# Designing a minibinder against a CobQ/CobB/MinD/ParA domain

A tryptophan lies amid a helical, largely hydrophobic patch, bordered by charged residues, on the target, a CobQ/CobB/MinD/ParA nucleotide binding domain-containing protein from Cyanophyceae. All structures and outcomes described here come from a structural model and remain unverified predictions.

Target sequence: MPVIGFINQKGGCGKSTAAVHYICWLKQQGRKVFLVDSDAQRTSSQWVESLQRDIPYKAIPEPDQILEELPKLMEMYEWVVVDAPAALSEATRAVVLWCDLAVIPCQPTGVDLSSASDTVRLVRQAQAIRKGQPKALMFISRAIQGTRLKGEAVQFLQQIPDVTPVPQVIHQRQIVADAYGQASSVFDLSGKAAKEASEEYDSLFKVMESAL

Starting binder, 93 residues: RRKEEREEEEEMLKKRVRRMMKFLFAYQMMEVLAEREIKEEEEEEEDEDDDDDDKDEEEEERKEDFKELLKLIKKIEDKLQATLKELMEELKQ

This is the structural model for those sequences.
Amino acid sequence: MPVIGFINQKGGCGKSTAAVHYICWLKQQGRKVFLVDSDAQRTSSQWVESLQRDIPYKAIPEPDQILEELPKLMEMYEWVVVDAPAALSEATRAVVLWCDLAVIPCQPTGVDLSSASDTVRLVRQAQAIRKGQPKALMFISRAIQGTRLKGEAVQFLQQIPDVTPVPQVIHQRQIVADAYGQASSVFDLSGKAAKEASEEYDSLFKVMESAL
Amino acid sequence: RRKEEREEEEEMLKKRVRRMMKFLFAYQMMEVLAEREIKEEEEEEEDEDDDDDDKDEEEEERKEDFKELLKLIKKIEDKLQATLKELMEELKQ
């Protein structure tokens, strides 16, 4: 039963947005999914609650509680999605001890890309004692349309060992903020912008599915 | 009637005990592997091929990371052991 950990290097990278959309994507496929919200802002659990789709969740901020609860949840649900804390912490370390896939958004800025090493080090620590688990994916988030920066960022991800770079980028889009404000996901909205955002997330999630 | 309720409660407790033992074993295995990682880093420090200052700093940071991980693992082991002790006493009535 897969545990998917969405892990930030720092806040504002679209971690919770990707987690919520992955949950919606799984629900559309009829999967039984549980959300563990370990982030102090509670964005993912509040968003999921607003959808009114009977998606079970629990706020578990403490590292020892994460370690106690995750293995129980893995026995109860097909899919467990963890929205890890906004910054790397002992709670993040606890999440990585149990996840099958670590999903790491990176903005296409030099500061965010140079900070990726701390996140990768934490994943490798778990891999050393879990026989190579978790697998890790990195994707570019909040990319600006029409810039060359995103292409260079994807090429940078390809240089990071033991992490699978996702070739599709997630662009910064107003429709995502609109979806949150409408208690929806981009999959539930209509129009060109919603379709383009949906296709970007669908591509990311298919790469995630291939990695499981 | 009361016998059936006691038997159901006992089976639920036994199931919970088995689950707790399973989790405890998983964490004990993680502990052994984390301790082995720390030991391997200490053996590398004693070798005379440590002339690279950047490599030495990386090795010390890696060792400290495993020590912090080990603290977390031991904390959950202590919690699980305490819970298991309570469940075992409950099974004795």

The binder meets the patch around the target's Trp98 with two helices. Each trial mutates the reference, the best design so far, and is compared with it.

## A34M + L69Q + I76F

Computed for A34M + L69Q + I76F: much weaker binding. In the reference, binder Ala34 grazes target Ile129, while Leu69 and Ile76 rest against the target's Leu97 and Leu67. The variant cannot be placed reliably; added polarity at 69 or bulk at 34 or 76 could be responsible.

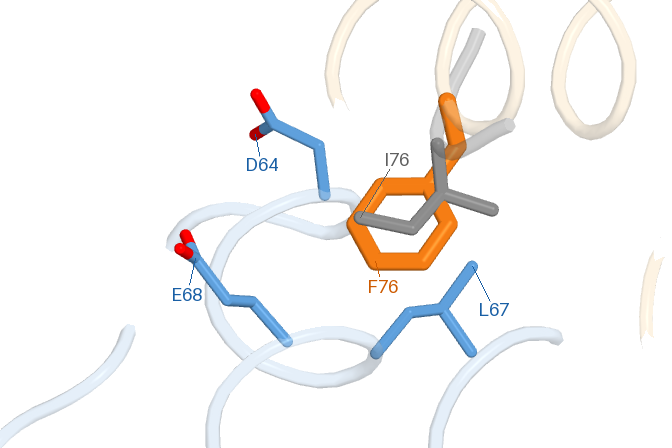
Binder I76F, overlaid on the reference pose near target Asp64, Leu67 and Glu68, with the old side chain gray, the new orange and the target blue. Each close-up shows one of several predicted models, with close polar atoms joined by dashes; some don't hold up in repeat predictions, and the text doesn't count them.

## F23M + F66L + I76V

Modeled next is F23M + F66L + I76V, which appears to impair binding. Binder Met23 keeps target Pro71 and adds Glu68, but loses Lys72 and Glu75. Leu66 scarcely reaches target Gln125, and Val76 trades target Glu68 for Asp64. All three side chains shrink, suggesting poorer packing.

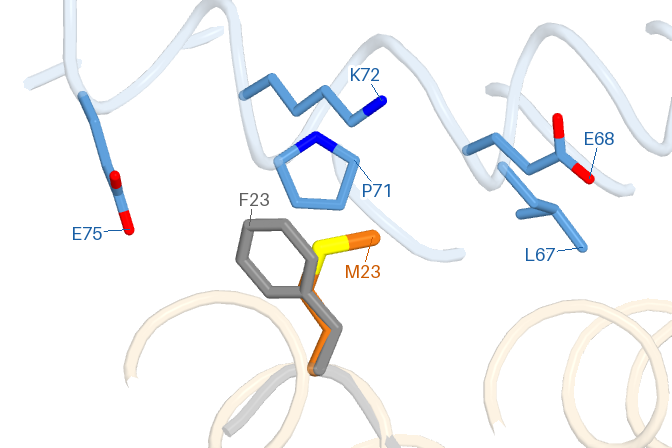
Binder F23M near target Glu68, Pro71, Lys72 and Glu75.

## M30K + E68Y + L72V

With M30K + E68Y + L72V, the binder is predicted to bind far less readily, and its position becomes uncertain. Binder Met30 lay against target Leu97, Trp98 and Ile129, an unpromising place for a charge. Shortening Leu72 may also cost packing, outweighing any relief from removing binder Glu68 beside target Glu90.

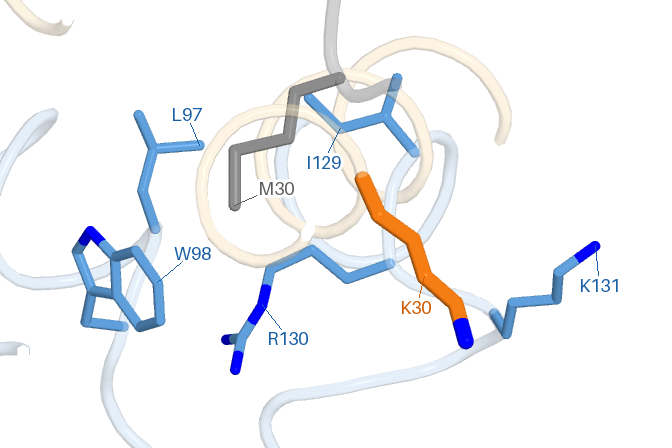
Binder M30K, overlaid on the reference pose near target Leu97, Trp98 and Ile129.

## F23W

All told, the F23W variant is expected to bind more weakly. The larger ring retains target Pro71 and Lys72 but loses Glu75, and binder Met30 leaves target Trp98. New salt bridges to target Asp64 apparently do not compensate in this arrangement.

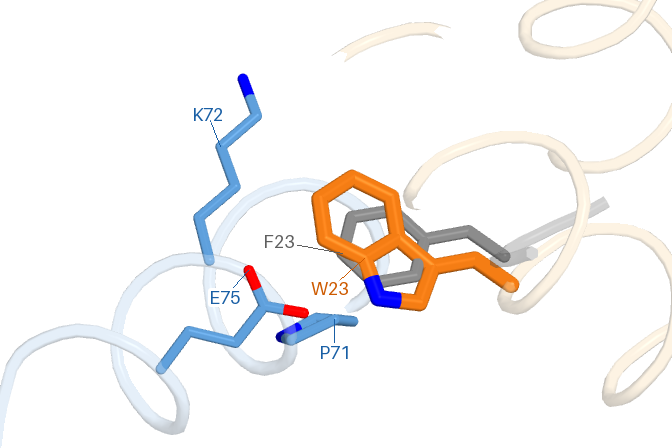
Binder F23W near target Pro71, Lys72 and Glu75.

## D65E

The computed verdict on D65E is reduced binding. The longer acid keeps a backbone hydrogen bond with target Gln125 and gains a salt bridge to Arg121. However, binder Glu61 loses its packing against that arginine, so the two acids may be competing for one partner.

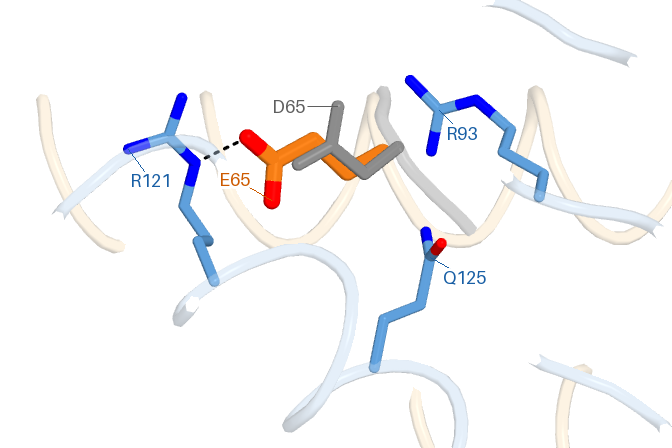
Binder D65E near target Arg93, Arg121 and Gln125.

## R62D

The R62D variant probably binds about equally, by prediction. Binder Arg62 only brushed target Ala128, whereas the aspartate forms a salt bridge with Arg121 and a hydrogen bond with Gln125. The contacts do not explain why these bring no gain. The starting design remains the reference.

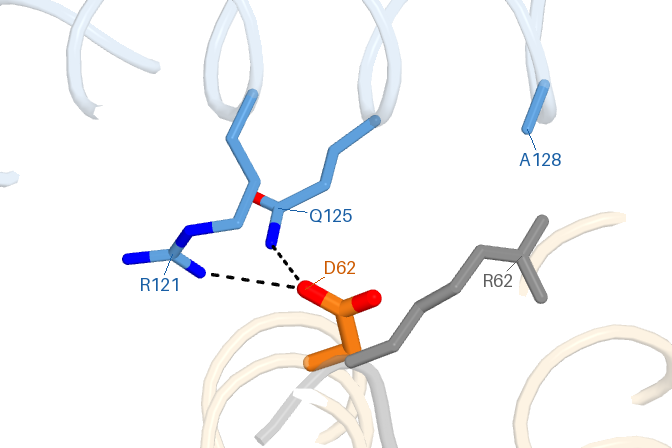
Binder R62D near target Arg121, Gln125 and Ala128.

## K75R

Computed for K75R: tighter binding. Binder Lys75 hardly reached target Asp64; the arginine forms salt bridges with both Asp64 and Glu90, which its long reach and broad guanidinium group plausibly allow. Binder Glu68 also no longer sits close to the like charge of target Glu90. This variant becomes the reference.

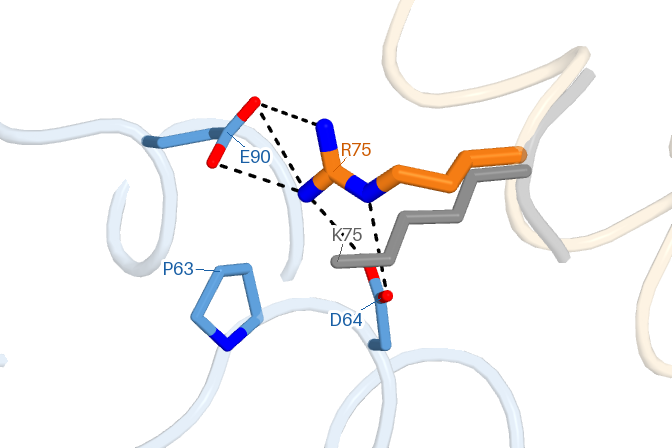
Binder K75R near target Pro63, Asp64 and Glu90.

## I73Y

The model of I73Y points to severely impaired binding. Binder Ile73 sits just at the edge of contact with target Leu97 and Ile129. The variant has no dependable placement, suggesting that this space cannot accommodate a large ring with a hydroxyl.

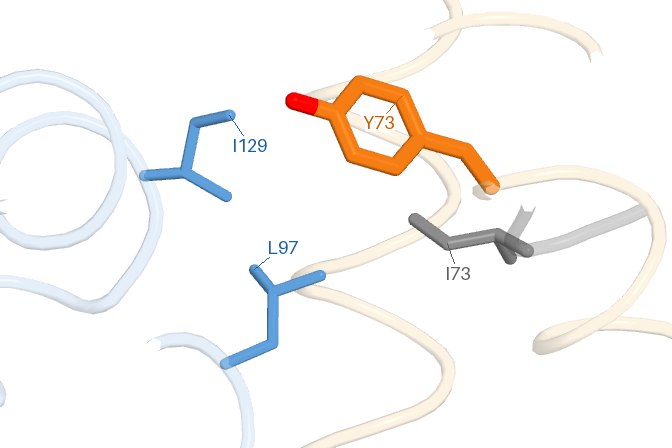
Binder I73Y near target Leu97 and Ile129.

## E37K + F66N + L72N

Carrying E37K + F66N + L72N, the binder is expected to bind much less readily. Binder Glu37 and Phe66 both touched target Ala128, and Leu72 covered target Leu67, Glu90 and Ala94. No clear arrangement emerges, perhaps because asparagines replace two hydrophobic side chains, though the charge reversal may contribute.

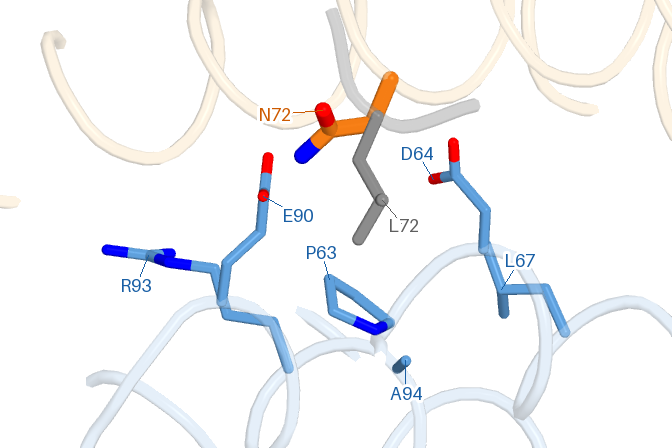
Binder L72N, overlaid on the reference pose near target Leu67, Glu90 and Ala94.

## F23N + D65N + L69M

Overall, the F23N + D65N + L69M variant binds more weakly in the model. Binder Asn23 loses target Lys72 and Glu75 while reaching Trp98. Asn65 exchanges salt bridges with target Arg93 and Arg121 for hydrogen bonds to Arg93 and Gln125. Met69 moves from target Leu97 toward Leu122, and binder Met30 also leaves Leu97. Lost charge pairing and hydrophobic cover may both matter.

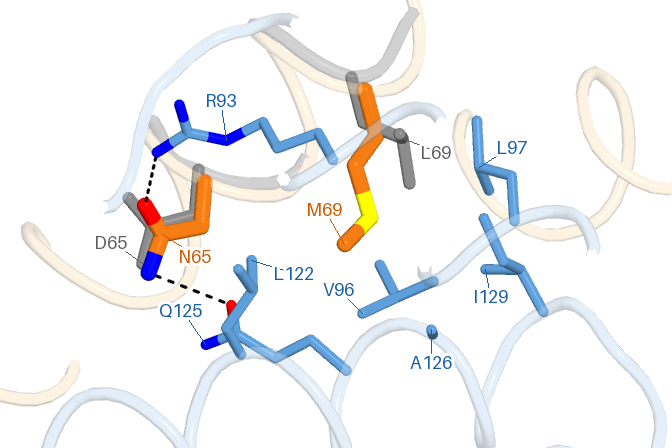
Binder L69M and D65N near target Arg93, Leu97, Leu122 and Gln125.

## E61D + D65Y + L72F

The predicted verdict on E61D + D65Y + L72F is sharply reduced binding, without a trustworthy complex. Both binder Glu61 and Asp65 paired with target Arg121; one is shortened and the other loses its charge. Phe72 may additionally crowd target Leu67 and Ala94.

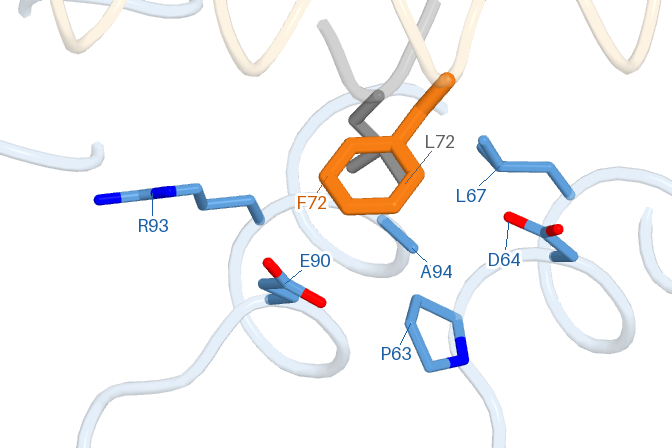
Binder L72F near target Leu67, Glu90 and Ala94.

## Y27N + A34S + E61R

The Y27N + A34S + E61R variant probably binds far worse, and the model cannot position it with confidence. Binder Tyr27 packed against and hydrogen-bonded to target Leu67 and Trp98, a span asparagine is unlikely to fill. Ser34 adds polarity near target Ile129, and Arg61 puts a positive charge where an acid paired with target Arg121.

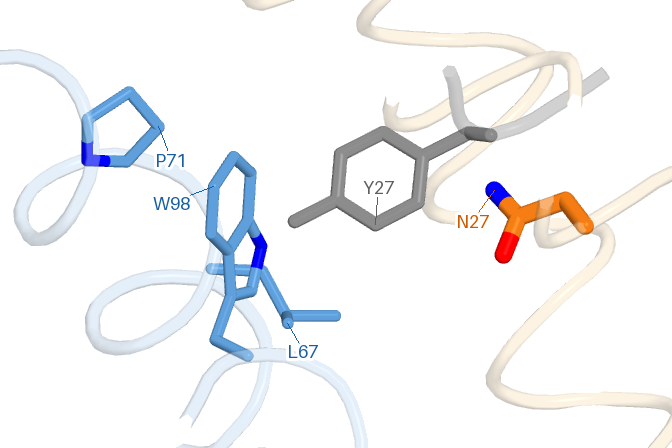
Binder Y27N near target Leu67, Pro71 and Trp98.

## R19Q + F23M + L72Q

Computed for R19Q + F23M + L72Q: much weaker binding, with no settled arrangement. The binder gives up the charge that paired Arg19 with target Glu75, the ring against target Pro71, and the leucine against target Leu67. Their separate costs cannot be distinguished.

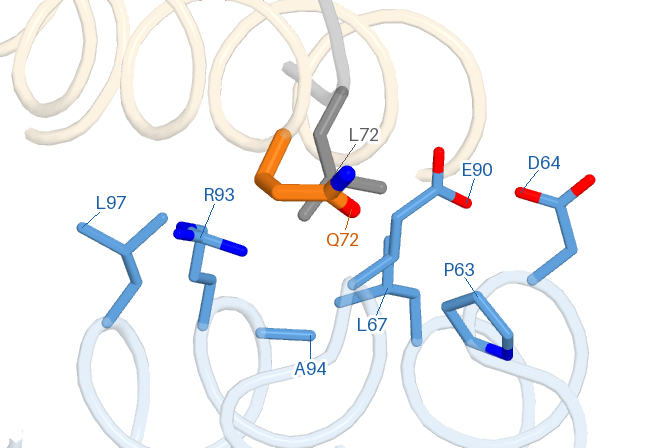
Binder L72Q near target Leu67, Glu90 and Ala94.

## F23M + E37D

Here the model holds F23M + E37D, which appears to impair binding greatly. Binder Met23 again trades target Lys72 and Glu75 for Glu68, and the shorter Asp37 only skims target Ala128. Binder Lys22 loses its salt bridge and Met30 leaves target Leu97, suggesting loosening along the first helix.

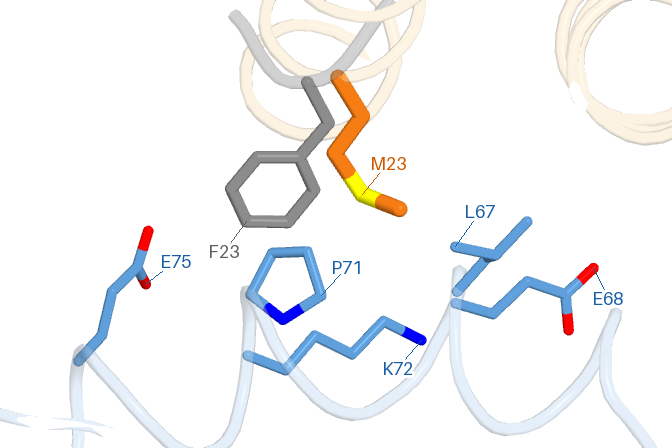
Binder F23M near target Glu68, Pro71, Lys72 and Glu75.

## Y27F + L33Q + D65E

With Y27F + L33Q + D65E, the binder is predicted to bind more readily, and it shifts on the target. Binder Phe27 forgoes the tyrosine's hydrogen bonds and lies against target Leu97 and Trp98, while Gln33 keeps contact with target Ile129. Glu65 retains the bridge to target Arg93, loses Arg121 and packs against Leu122 and Gln125. Binder Arg16 gains a bridge to target Glu75 as Lys22 loses one.

D65E alone was unfavorable in the starting design, so the gain may depend on the new register, and no single mutation can be credited. All three enter the reference.

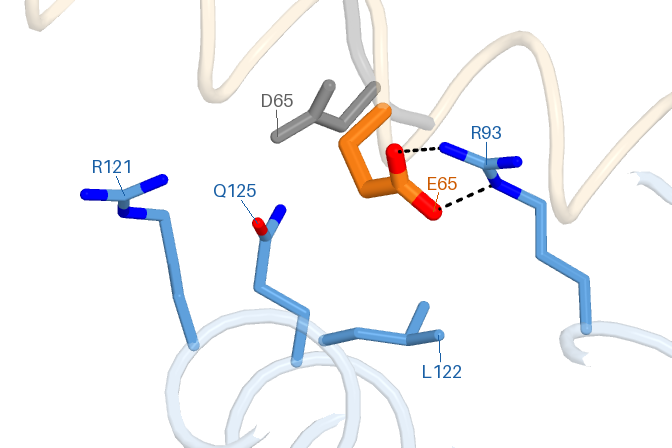
Binder D65E near target Arg93, Arg121, Leu122 and Gln125.

## F23W + K79R

All told, the F23W + K79R variant is expected to bind more strongly. After the shift, binder Phe23 touched target Pro71, Met74 and Trp98; tryptophan keeps these and adds Glu75. Arg79 retains target Leu67 but leaves Asp64 and Glu68, and binder Leu80 moves from target Pro71 to Trp98. The new register may offer the indole a better seat than it had earlier, although K79R could account for the gain. Both mutations are kept.

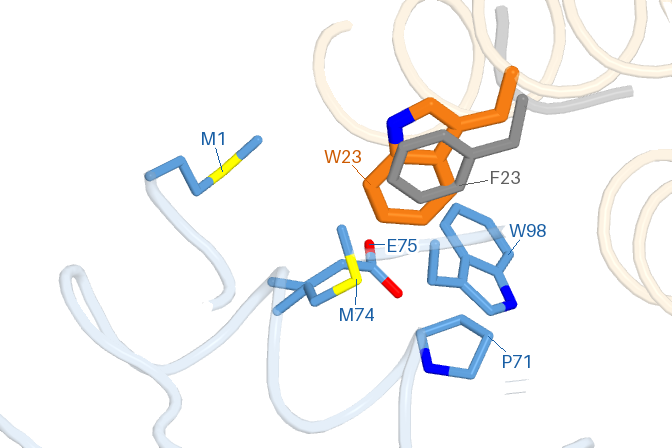
Binder F23W near target Pro71, Met74, Glu75 and Trp98.

## The resulting design

The best design combines F23W, Y27F, L33Q, D65E, K75R and K79R. It is predicted to bind far better than the starting binder, with a confidently modeled interface.

Final binder: RRKEEREEEEEMLKKRVRRMMKWLFAFQMMEVQAEREIKEEEEEEEDEDDDDDDKDEEEEERKEEFKELLKLIKRIEDRLQATLKELMEELKQ

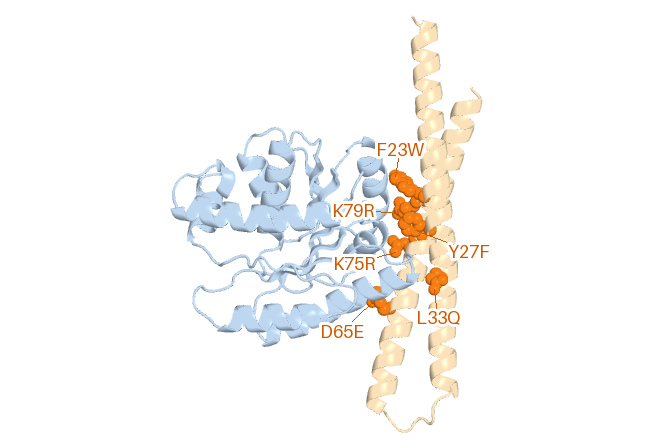
The whole final complex, with the target pale blue, the binder pale orange and the changed side chains as orange spheres.

## What the target wants from a binder

The predictions favor hydrophobic cover for the target's Leu67, Leu97, Trp98 and Ile129. The binder supplies aromatic rings at 23, 27 and 66, methionine at 30, and aliphatic side chains at 69, 72, 73, 76 and 80. Position 27 can do without a hydroxyl, while tryptophan at 23 is favored only in the shifted design, alongside Arg79.

Around this center, the predictions favor complementary charges. Binder Arg75, the only individually demonstrated gain in the model, bridges target Asp64 and Glu90. An acid at binder position 65 pairs with target Arg93, and binder arginines at 16 and 19 meet target Glu75.

Tyrosine at binder position 73 is best avoided. Variants with smaller residues at 23 or 66, polar residues at 30 or 69, or any tested replacement of Leu72 also fare worse, though always alongside other mutations. An added salt bridge does not by itself ensure a predicted gain, as R62D and the lone D65E show.